The target is chorismate mutase from Clostridia, with the sequence: MEMQVRGIRGAITIDEDNKSQVLDATQELLTAMQAANGFLPEDIASVLFTVTPDVRSAFPAEAARLMGWEQVPLLCFQEIEVPGALPRCIRVLIHINTDKPQESIKHIYLGQARSLRPDLSD

The starting minibinder is: GEERVEALRAKLRRVYAELQREEEYKKVKDRERLDRIARQLGRYAIKRLRLYGDPEESLARAFRRDMRVAIRAIREADEEEEASQ

Computed backbone of the complex, before any changes:
Amino acid sequence: MEMQVRGIRGAITIDEDNKSQVLDATQELLTAMQAANGFLPEDIASVLFTVTPDVRSAFPAEAARLMGWEQVPLLCFQEIEVPGALPRCIRVLIHINTDKPQESIKHIYLGQARSLRPDLSD
Amino acid sequence: GEERVEALRAKLRRVYAELQREEEYKKVKDRERLDRIARQLGRYAIKRLRLYGDPEESLARAFRRDMRVAIRAIREADEEEEASQ
Repeated sequence: MEMQVRGIRGAITIDEDNKSQVLDATQELLTAMQAANGFLPEDIASVLFTVTPDVRSAFPAEAARLMGWEQVPLLCFQEIEVPGALPRCIRVLIHINTDKPQESIKHIYLGQARSLRPDLSD
Repeated sequence: GEERVEALRAKLRRVYAELQREEEYKKVKDRERLDRIARQLGRYAIKRLRLYGDPEESLARAFRRDMRVAIRAIREADEEEEASQ
């Protein structure tokens, strides 16, 4: 099967905005995404992070660099502010080169972000 | 310093050795993937200690928790691949 680009979505919440929680939650989420999908850092084309406006204590991308993903392109964004949206949420979109079909990609939702997981039909 | 880093490395090795004795670890088929993840988590912990001086017990707890997350995720991936064959 030919290699293709696939997107992997992930999300996690934190209880309080501080550096330790931002980094630890991001590291937990990235670990789960990597373990479930089996990619290596060299398979990653990009990682895009968003944080809700109430998360300001650290860049989530720092967790990836601390894990040794130094050559992976990383960007952090502020998530759009929609009233009623899930607070203190870190979201990730990873693009990988893989021969896996789209339906076999495992998207990861942790913490209060599990509420965003309606079987990932969105 | 380097003494605290070596103490943390030893602690993380002990944590991983304990996990390797658990039934959930023994069910993992893709152990090379798990070992790579363990090395990444160890690197993370060491850098947190060096850069921010995080408590070693907090780093060890996070390592154990995240290794268990990885073990579960790999087991589930192994089971899915087996079912599709």

All structures and effects on binding described here come from computation, not from experiment.

What happens when the binder receives Arg33His, Leu41Asn, Tyr44Ile and Asp54Glu? On the target, Arg33 touches Ala35 and Gly38, Leu41 meets Gln27 and Thr31, and Tyr44 hydrogen-bonds to Leu23 and Asp24 beside Leu66 and Met67. Asp54, in a loop, has no steady partner.

Computed binding goes up, and this variant becomes the incumbent, the design that receives subsequent edits. His33 adds a hydrogen bond to target Gln34's backbone, and Asn41 bonds to target Thr31. Ile44 gives up tyrosine's bonds but still rests on target Leu66 and Met67, a nonpolar patch that plausibly suits it.

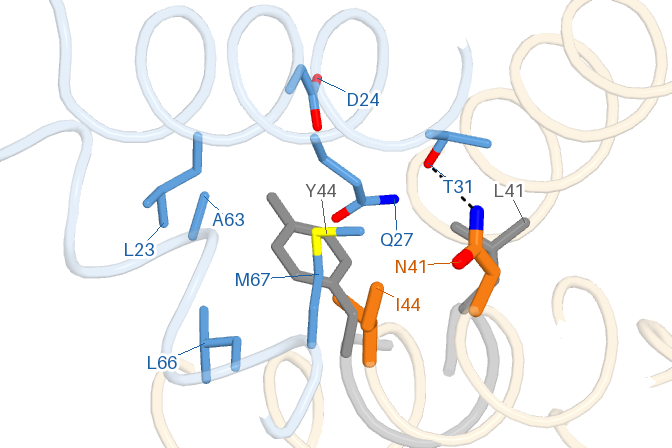
Tyr44Ile and Leu41Asn, old side chains gray and new ones orange, with target Asp24, Thr31, Leu66 and Met67 in blue. In every panel, a dashed line is a polar contact in that particular model; the description keeps to bonds found in a majority of the models.

How do Arg36His, Ile37Leu, Tyr52Ile and Ala70Gly fare? On the target, Arg36 touches Leu40, Ile37 covers Gln34 and Ala35, Tyr52 leans on Lys19 and hydrogen-bonds to Glu62, and Ala70 grazes Thr31 and Ala35.

Computed binding goes down sharply, so the incumbent stays. His36 and Leu37 keep their partners, but Ile52 cannot bond to target Glu62. That loss may contribute, as may glycine's tendency to loosen a helix.

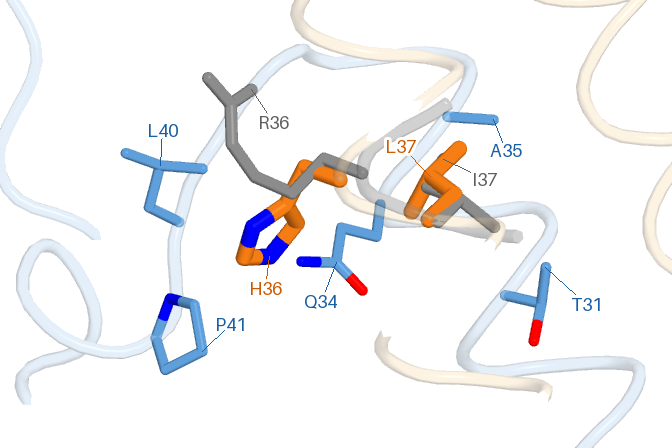
Ile37Leu and Arg36His near target Gln34, Ala35 and Leu40.

What about His33Ile, Gln40Asn, Tyr52Arg and Asp66Phe? His33 bonds to the target backbone, Gln40 to target Gln34 and Trp69, Tyr52 to target Glu62, and Asp66 to target Gln27.

Computed binding goes far down. Phe66 lies against target Asp24, Gln27 and Glu28, and Asn40 finds target Met67's backbone, but all those original hydrogen bonds vanish, a likely cost.

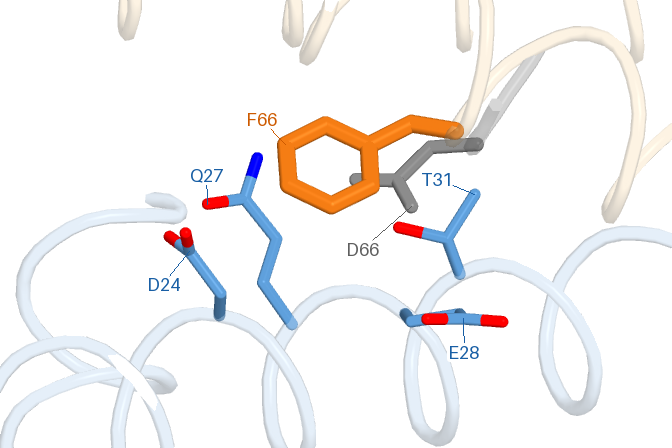
Asp66Phe beside target Asp24, Gln27 and Glu28.

What follows from Ile44Met, Val69Thr, Ala70Val and Ala73Arg? Ile44 sits on target Leu66 and Met67, while the others, in binder helix 4, face target Ala32 or Ala35.

Computed binding holds about level, and the edits are not kept. Met44 adds target Ala63, and Arg73 reaches target Ile108, but binder His33 loses target Ala35. Gains and losses may cancel.

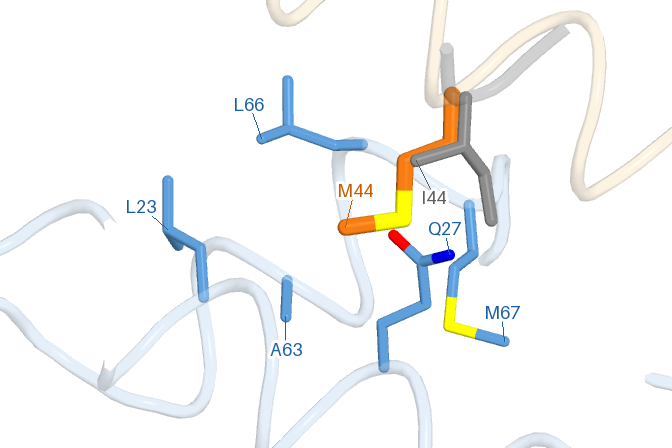
Ile44Met among target Gln27, Ala63, Leu66 and Met67.

Where do Leu51Gln, Asp66Asn, Ala70Asp and Ala73Val lead? Leu51 brushes target Leu66, Asp66 bonds to target Gln27, and both alanines lie near target Ala35.

Computed binding goes down a long way. Asp70 gains hydrogen bonds to target Thr31 and Ala32, while binder His33 loses target Gln34 and Gly38. Crowding a charge against a largely nonpolar surface may cost more than those bonds repay.

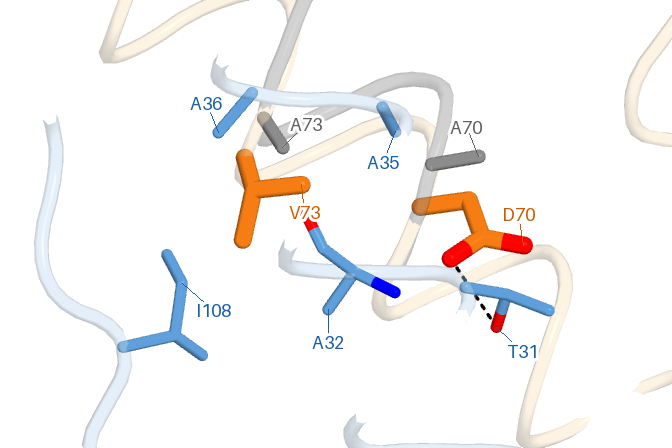
Ala73Val and Ala70Asp facing target Thr31, Ala32, Ala35 and Ile108.

What do Arg36Met, Ile37Lys, Tyr52Phe and Glu80Ile do? The old residues touch target Leu40, Ala35, Glu62 and Lys106, respectively, the last through a salt bridge.

Computed binding goes down steeply, and the binder cannot be placed reliably. Contacts therefore offer no explanation, though phenylalanine lacks the hydroxyl that tyrosine offers target Glu62.

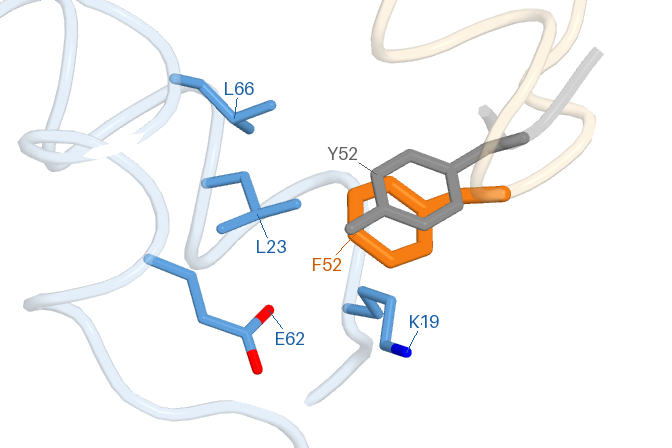
Tyr52Phe with target Lys19, Leu23 and Glu62.

How does the binder respond to Arg36Leu, Gln40Leu, Ala62Tyr and Ala73Met? On the target, Arg36 meets Leu40, Gln40 bonds to Gln34 and Trp69, Ala62 skims Asp24 and Gln27, and Ala73 touches Ala35 and Ala36.

Computed binding again goes far down. Tyr62 and Met73 extend their contacts, but Leu40 in the binder only grazes its neighbors. As with asparagine there, losing glutamine's particular bonds probably hurts.

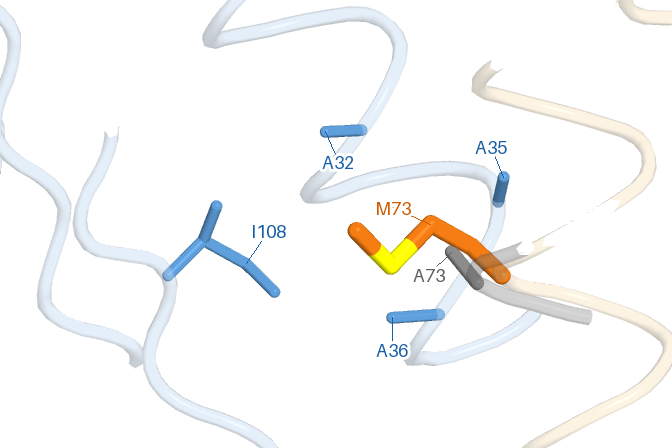
Ala73Met against target Ala32, Ala35, Ala36 and Ile108.

What is the effect of Asn41Ser, Leu51Ala, Ala77Gly and Glu80Ser? Asn41 bonds to target Thr31, Leu51 and Ala77 lightly touch target Leu66 and Ala36, and Glu80 pairs with target Lys106.

Computed binding goes down. The shorter side chains make faint contact or none, so the accumulated losses are a plausible cause.

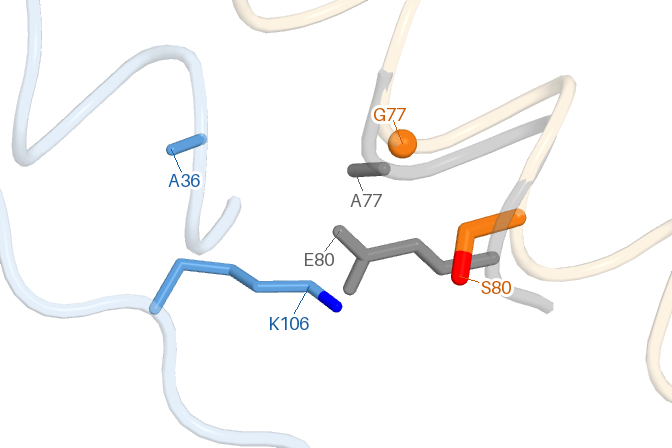
Glu80Ser and Ala77Gly near target Ala36 and Lys106.

What comes of Lys47Leu, Tyr52Pro, Asp66Tyr and Ile74Phe? On the target, Lys47 engages Leu66 and Glu70, Tyr52 bonds to Glu62, Asp66 bonds to Gln27, and Ile74 covers Ala35.

Computed binding goes down heavily, with no dependable model of the complex. Proline may distort binder helix 3, but no edit can be singled out.

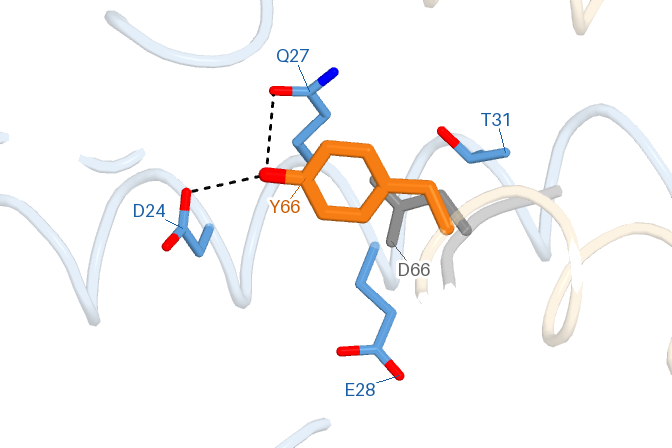
Asp66Tyr with target Asp24, Gln27 and Glu28.

And Arg36Gln, Lys47Arg, Ala70Ile and Glu80Val? Arg36 touches target Leu40, Ala70 grazes target Thr31 and Ala35, and Lys47 and Glu80 form salt bridges with target Glu70 and Lys106.

Here too computed binding goes far down. The binder's placement is too uncertain for contacts to reveal why.

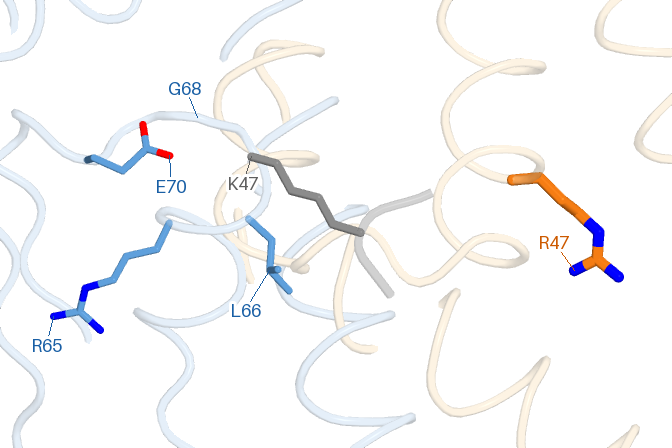
Lys47Arg, overlaid on the incumbent's pose, near target Arg65, Leu66 and Glu70.

How do Arg48Tyr, Tyr52Asn, Asp66Asn and Glu80Gln turn out? Arg48 lies on target Leu23 and pairs with target Asp24, while the others bond to target Glu62, Gln27 and Lys106, respectively.

Computed binding goes down by a wide margin. Tyr48 bonds to target Leu66's backbone instead, and Asn52 has no lasting contact. This end of binder helix 3 appears to lose its anchors.

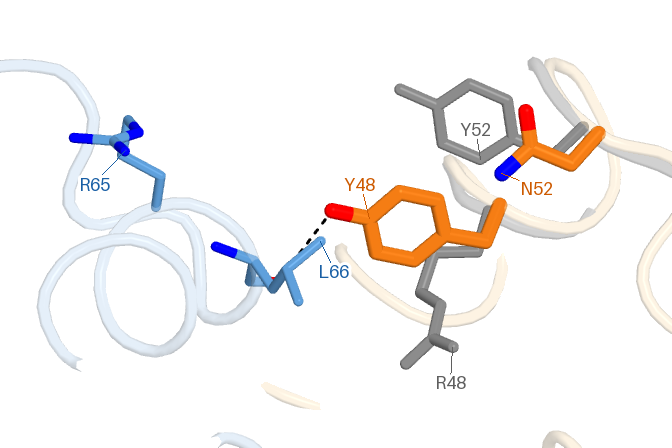
Arg48Tyr and Tyr52Asn near target Arg65 and Leu66, with the old binder overlaid on the new pose.

What results from Arg36Tyr, Lys47Arg, Glu54Asp and Asp66Tyr? On the target, Arg36 touches Leu40, Lys47 pairs with Glu70, Glu54 brushes Ser20, and Asp66 bonds to Gln27.

Computed binding goes down, although Tyr36 adds target Pro41, Arg47 keeps the salt bridge and Tyr66 bonds to target Asp24. Bulkier residues may shift the fit, since binder His33 and Arg48 both lose bonds.

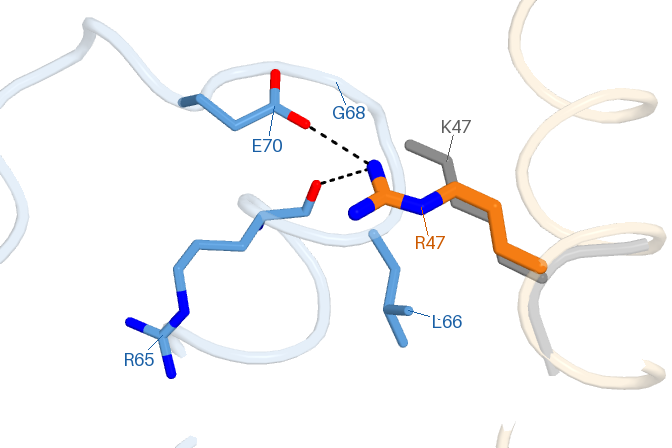
Lys47Arg beside target Arg65, Leu66 and Glu70.

What happens with Arg48Met, Glu54Asn, Ala73Asn and Glu80Lys? Arg48 and Glu80 pair with target Asp24 and Lys106, Glu54 skims target Ser20, and Ala73 rests on target Ala35 and Ala36.

Computed binding goes down drastically, leaving no trustworthy pose. Uncharged methionine cannot replace the salt bridge to target Asp24, which is one possible reason.

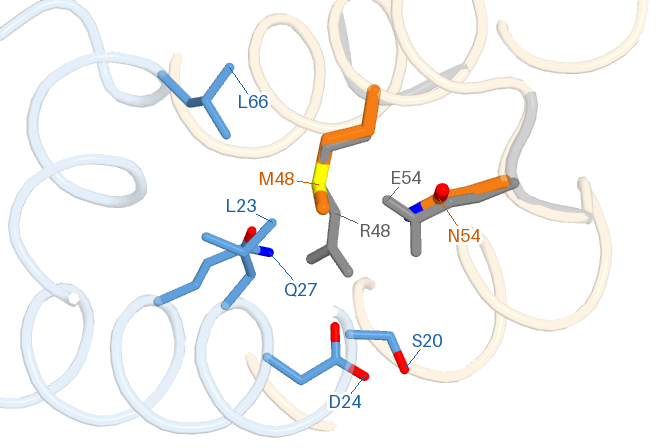
Arg48Met and Glu54Asn, overlaid on the incumbent's pose, near target Ser20, Leu23 and Asp24.

What about Lys47Ser, Val69Ile, Ala73Val and Glu80Arg? Lys47 and Glu80 pair with target Glu70 and Lys106, Val69 touches target Glu28 and Ala32, and Ala73 touches target Ala35 and Ala36.

Computed binding is essentially unchanged, and the incumbent remains. Ile69 and Val73 keep their partners. Both salt bridges disappear, but binder Arg43 takes over target Glu70, perhaps compensating. The pairing with target Lys106 seems dispensable.

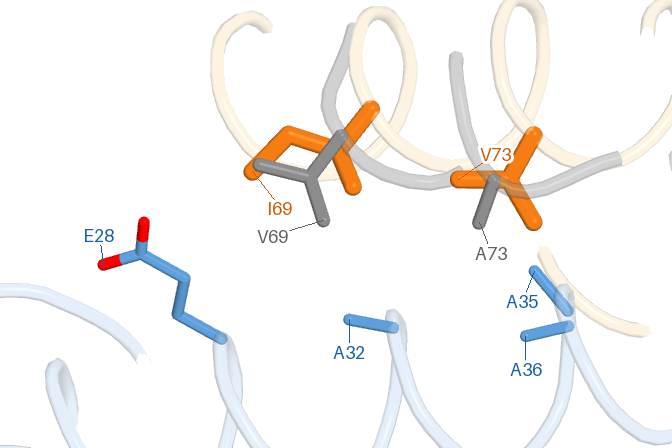
Ala73Val and Val69Ile facing target Glu28, Ala32, Ala35 and Ala36.

How do Asn41Thr, Tyr52Gln, Ala73Val and Glu80Asp compare? The old residues meet target Thr31, Glu62, Ala35 and Lys106, respectively.

Computed binding goes down. Asp80 keeps its salt bridge, Thr41 makes only light contact, and Val73 shifts toward target Ile108. Gln52 still bonds to target Glu62 but loses target Lys19, suggesting that tyrosine's ring matters too.

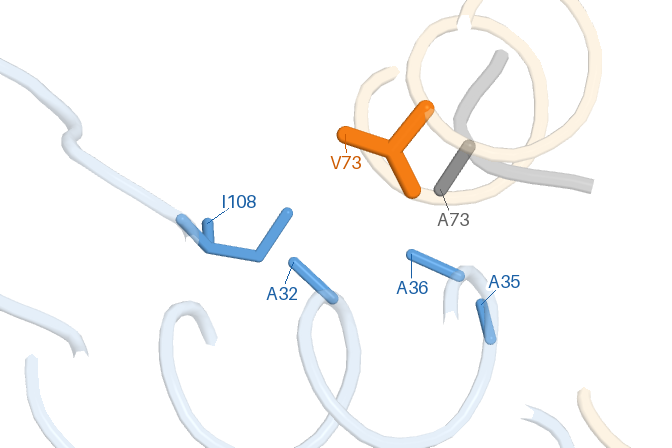
Ala73Val with target Ala32, Ala36 and Ile108.

Where do Tyr52Val, Arg65Leu, Asp66Phe and Glu80Arg leave the design? Tyr52 and Asp66 bond to target Glu62 and Gln27, while Arg65 and Glu80 pair with target Glu28 and Lys106.

Computed binding goes far down. Val52 falls out of contact, and Leu65 and Phe66 lie against acidic target Glu28. Nonpolar groups probably serve this charged surface poorly.

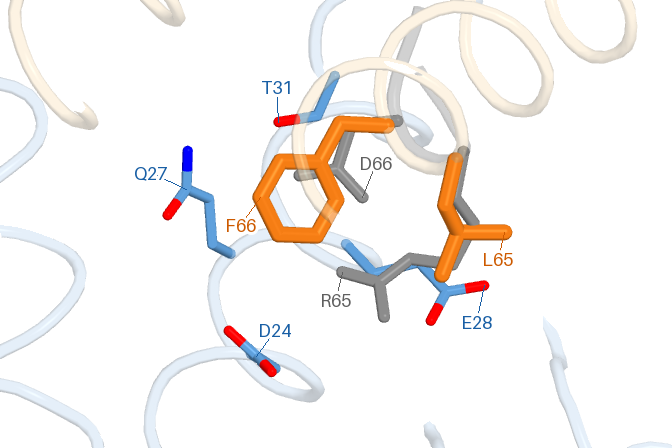
Asp66Phe and Arg65Leu near target Asp24, Gln27 and Glu28.

What do Lys27Glu, Arg36Val, Ala38Arg and Asn41Val bring? Lys27 and Ala38 have no steady target partners, Arg36 touches target Leu40, and Asn41 bonds to target Thr31.

Computed binding goes up, making this variant the incumbent. Val36 keeps target Leu40, Val41 merely grazes target Gln27 and Thr31, and Glu27 and Arg38 stay off the interface. Unedited binder Arg43 gains bonds to the backbone of target Arg65 and Leu66. A subtle repositioning may help, but the edited residues' contacts do not explain the gain.

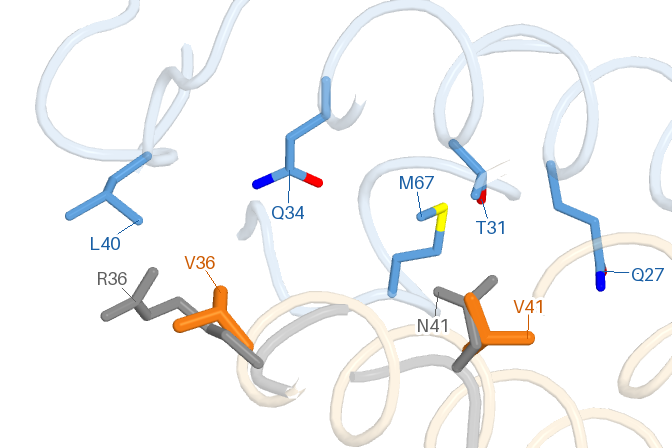
Arg36Val and Asn41Val near target Gln27, Thr31 and Leu40.

How do Ile44Met, Ala62Asn, Asp66Asn and Ser84Ala fare? Ile44 lies on target Ala63, Leu66 and Met67, Ala62 grazes target Gln27, Asp66 bonds to it, and Ser84 has no steady partner.

Computed binding stays about the same, so the edits are dropped. Met44 reaches target Leu23, and Asn62 and Asn66 bond to target Gln27 and Thr31. Binder Arg43 loses its bonds to the target backbone, possibly offsetting these gains.

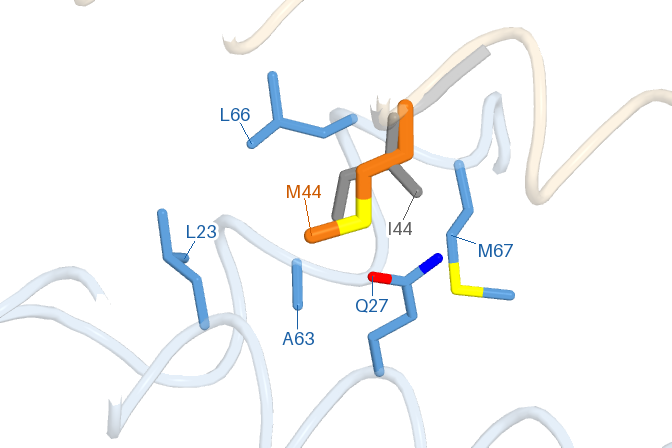
Ile44Met among target Leu23, Ala63, Leu66 and Met67.

What follows from Val41Asn, Ile44Met, Asp66Asn and Ala73Phe? On the target, Val41 brushes Gln27 and Thr31, Ile44 covers Leu66 and Met67, Asp66 bonds to Gln27, and Ala73 touches Ala35 and Ala36.

Computed binding hardly moves, and the incumbent stands. Asn41 bonds to target Gln27 and Thr31, Met44 adds target Leu23, and Phe73 reaches target Ile108. Binder residues 48 and 66 lose their bonds to target Gln27, so the trade may be even.

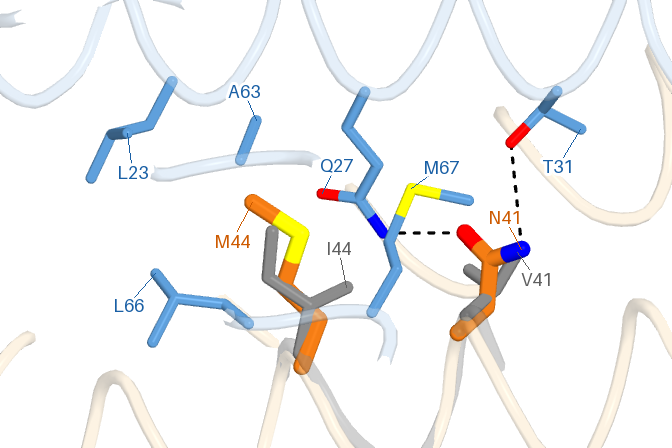
Ile44Met and Val41Asn with target Leu23, Gln27, Thr31 and Met67.

The best design carries Lys27Glu, Arg33His, Arg36Val, Ala38Arg, Leu41Val, Tyr44Ile and Asp54Glu, and its computed binding is far above the start's. Its sequence is: GEERVEALRAKLRRVYAELQREEEYKEVKDREHLDVIRRQVGRIAIKRLRLYGEPEESLARAFRRDMRVAIRAIREADEEEEASQ

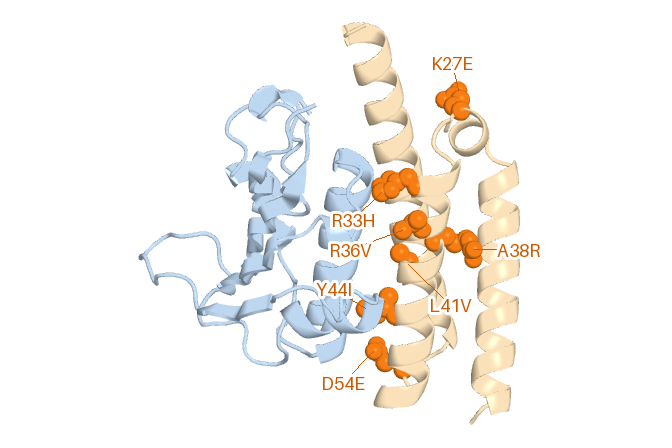
The final complex, target pale blue and binder pale orange, with side chains that differ from the start as orange spheres.

Because edits always come in groups, the preferences of single positions are inferences. The predictions favor a binder whose helices 3 and 4 combine nonpolar contact with well-placed polar anchors. Binder position 44 suits isoleucine or methionine against target Leu66 and Met67. Modest nonpolar residues at binder positions 36, 37, 69 and 74 cover target Leu40, Ala35 and Ala32, while position 73 tolerates larger ones without evident benefit.

The favored anchors are binder Tyr52, with its ring on target Lys19 and its hydroxyl at target Glu62; Arg48, paired with target Asp24; and Gln40, bonded to target Gln34 and Trp69. Every variant replacing one of these lowers computed binding. Binder His33 and Arg43 hold the target backbone, and binder Arg65 complements target Glu28. The predictions argue against aromatic residues at binder position 66, aspartate at 70, and glycine or proline within the contacting helices, and they do not reward extra contacts gained at the anchors' expense.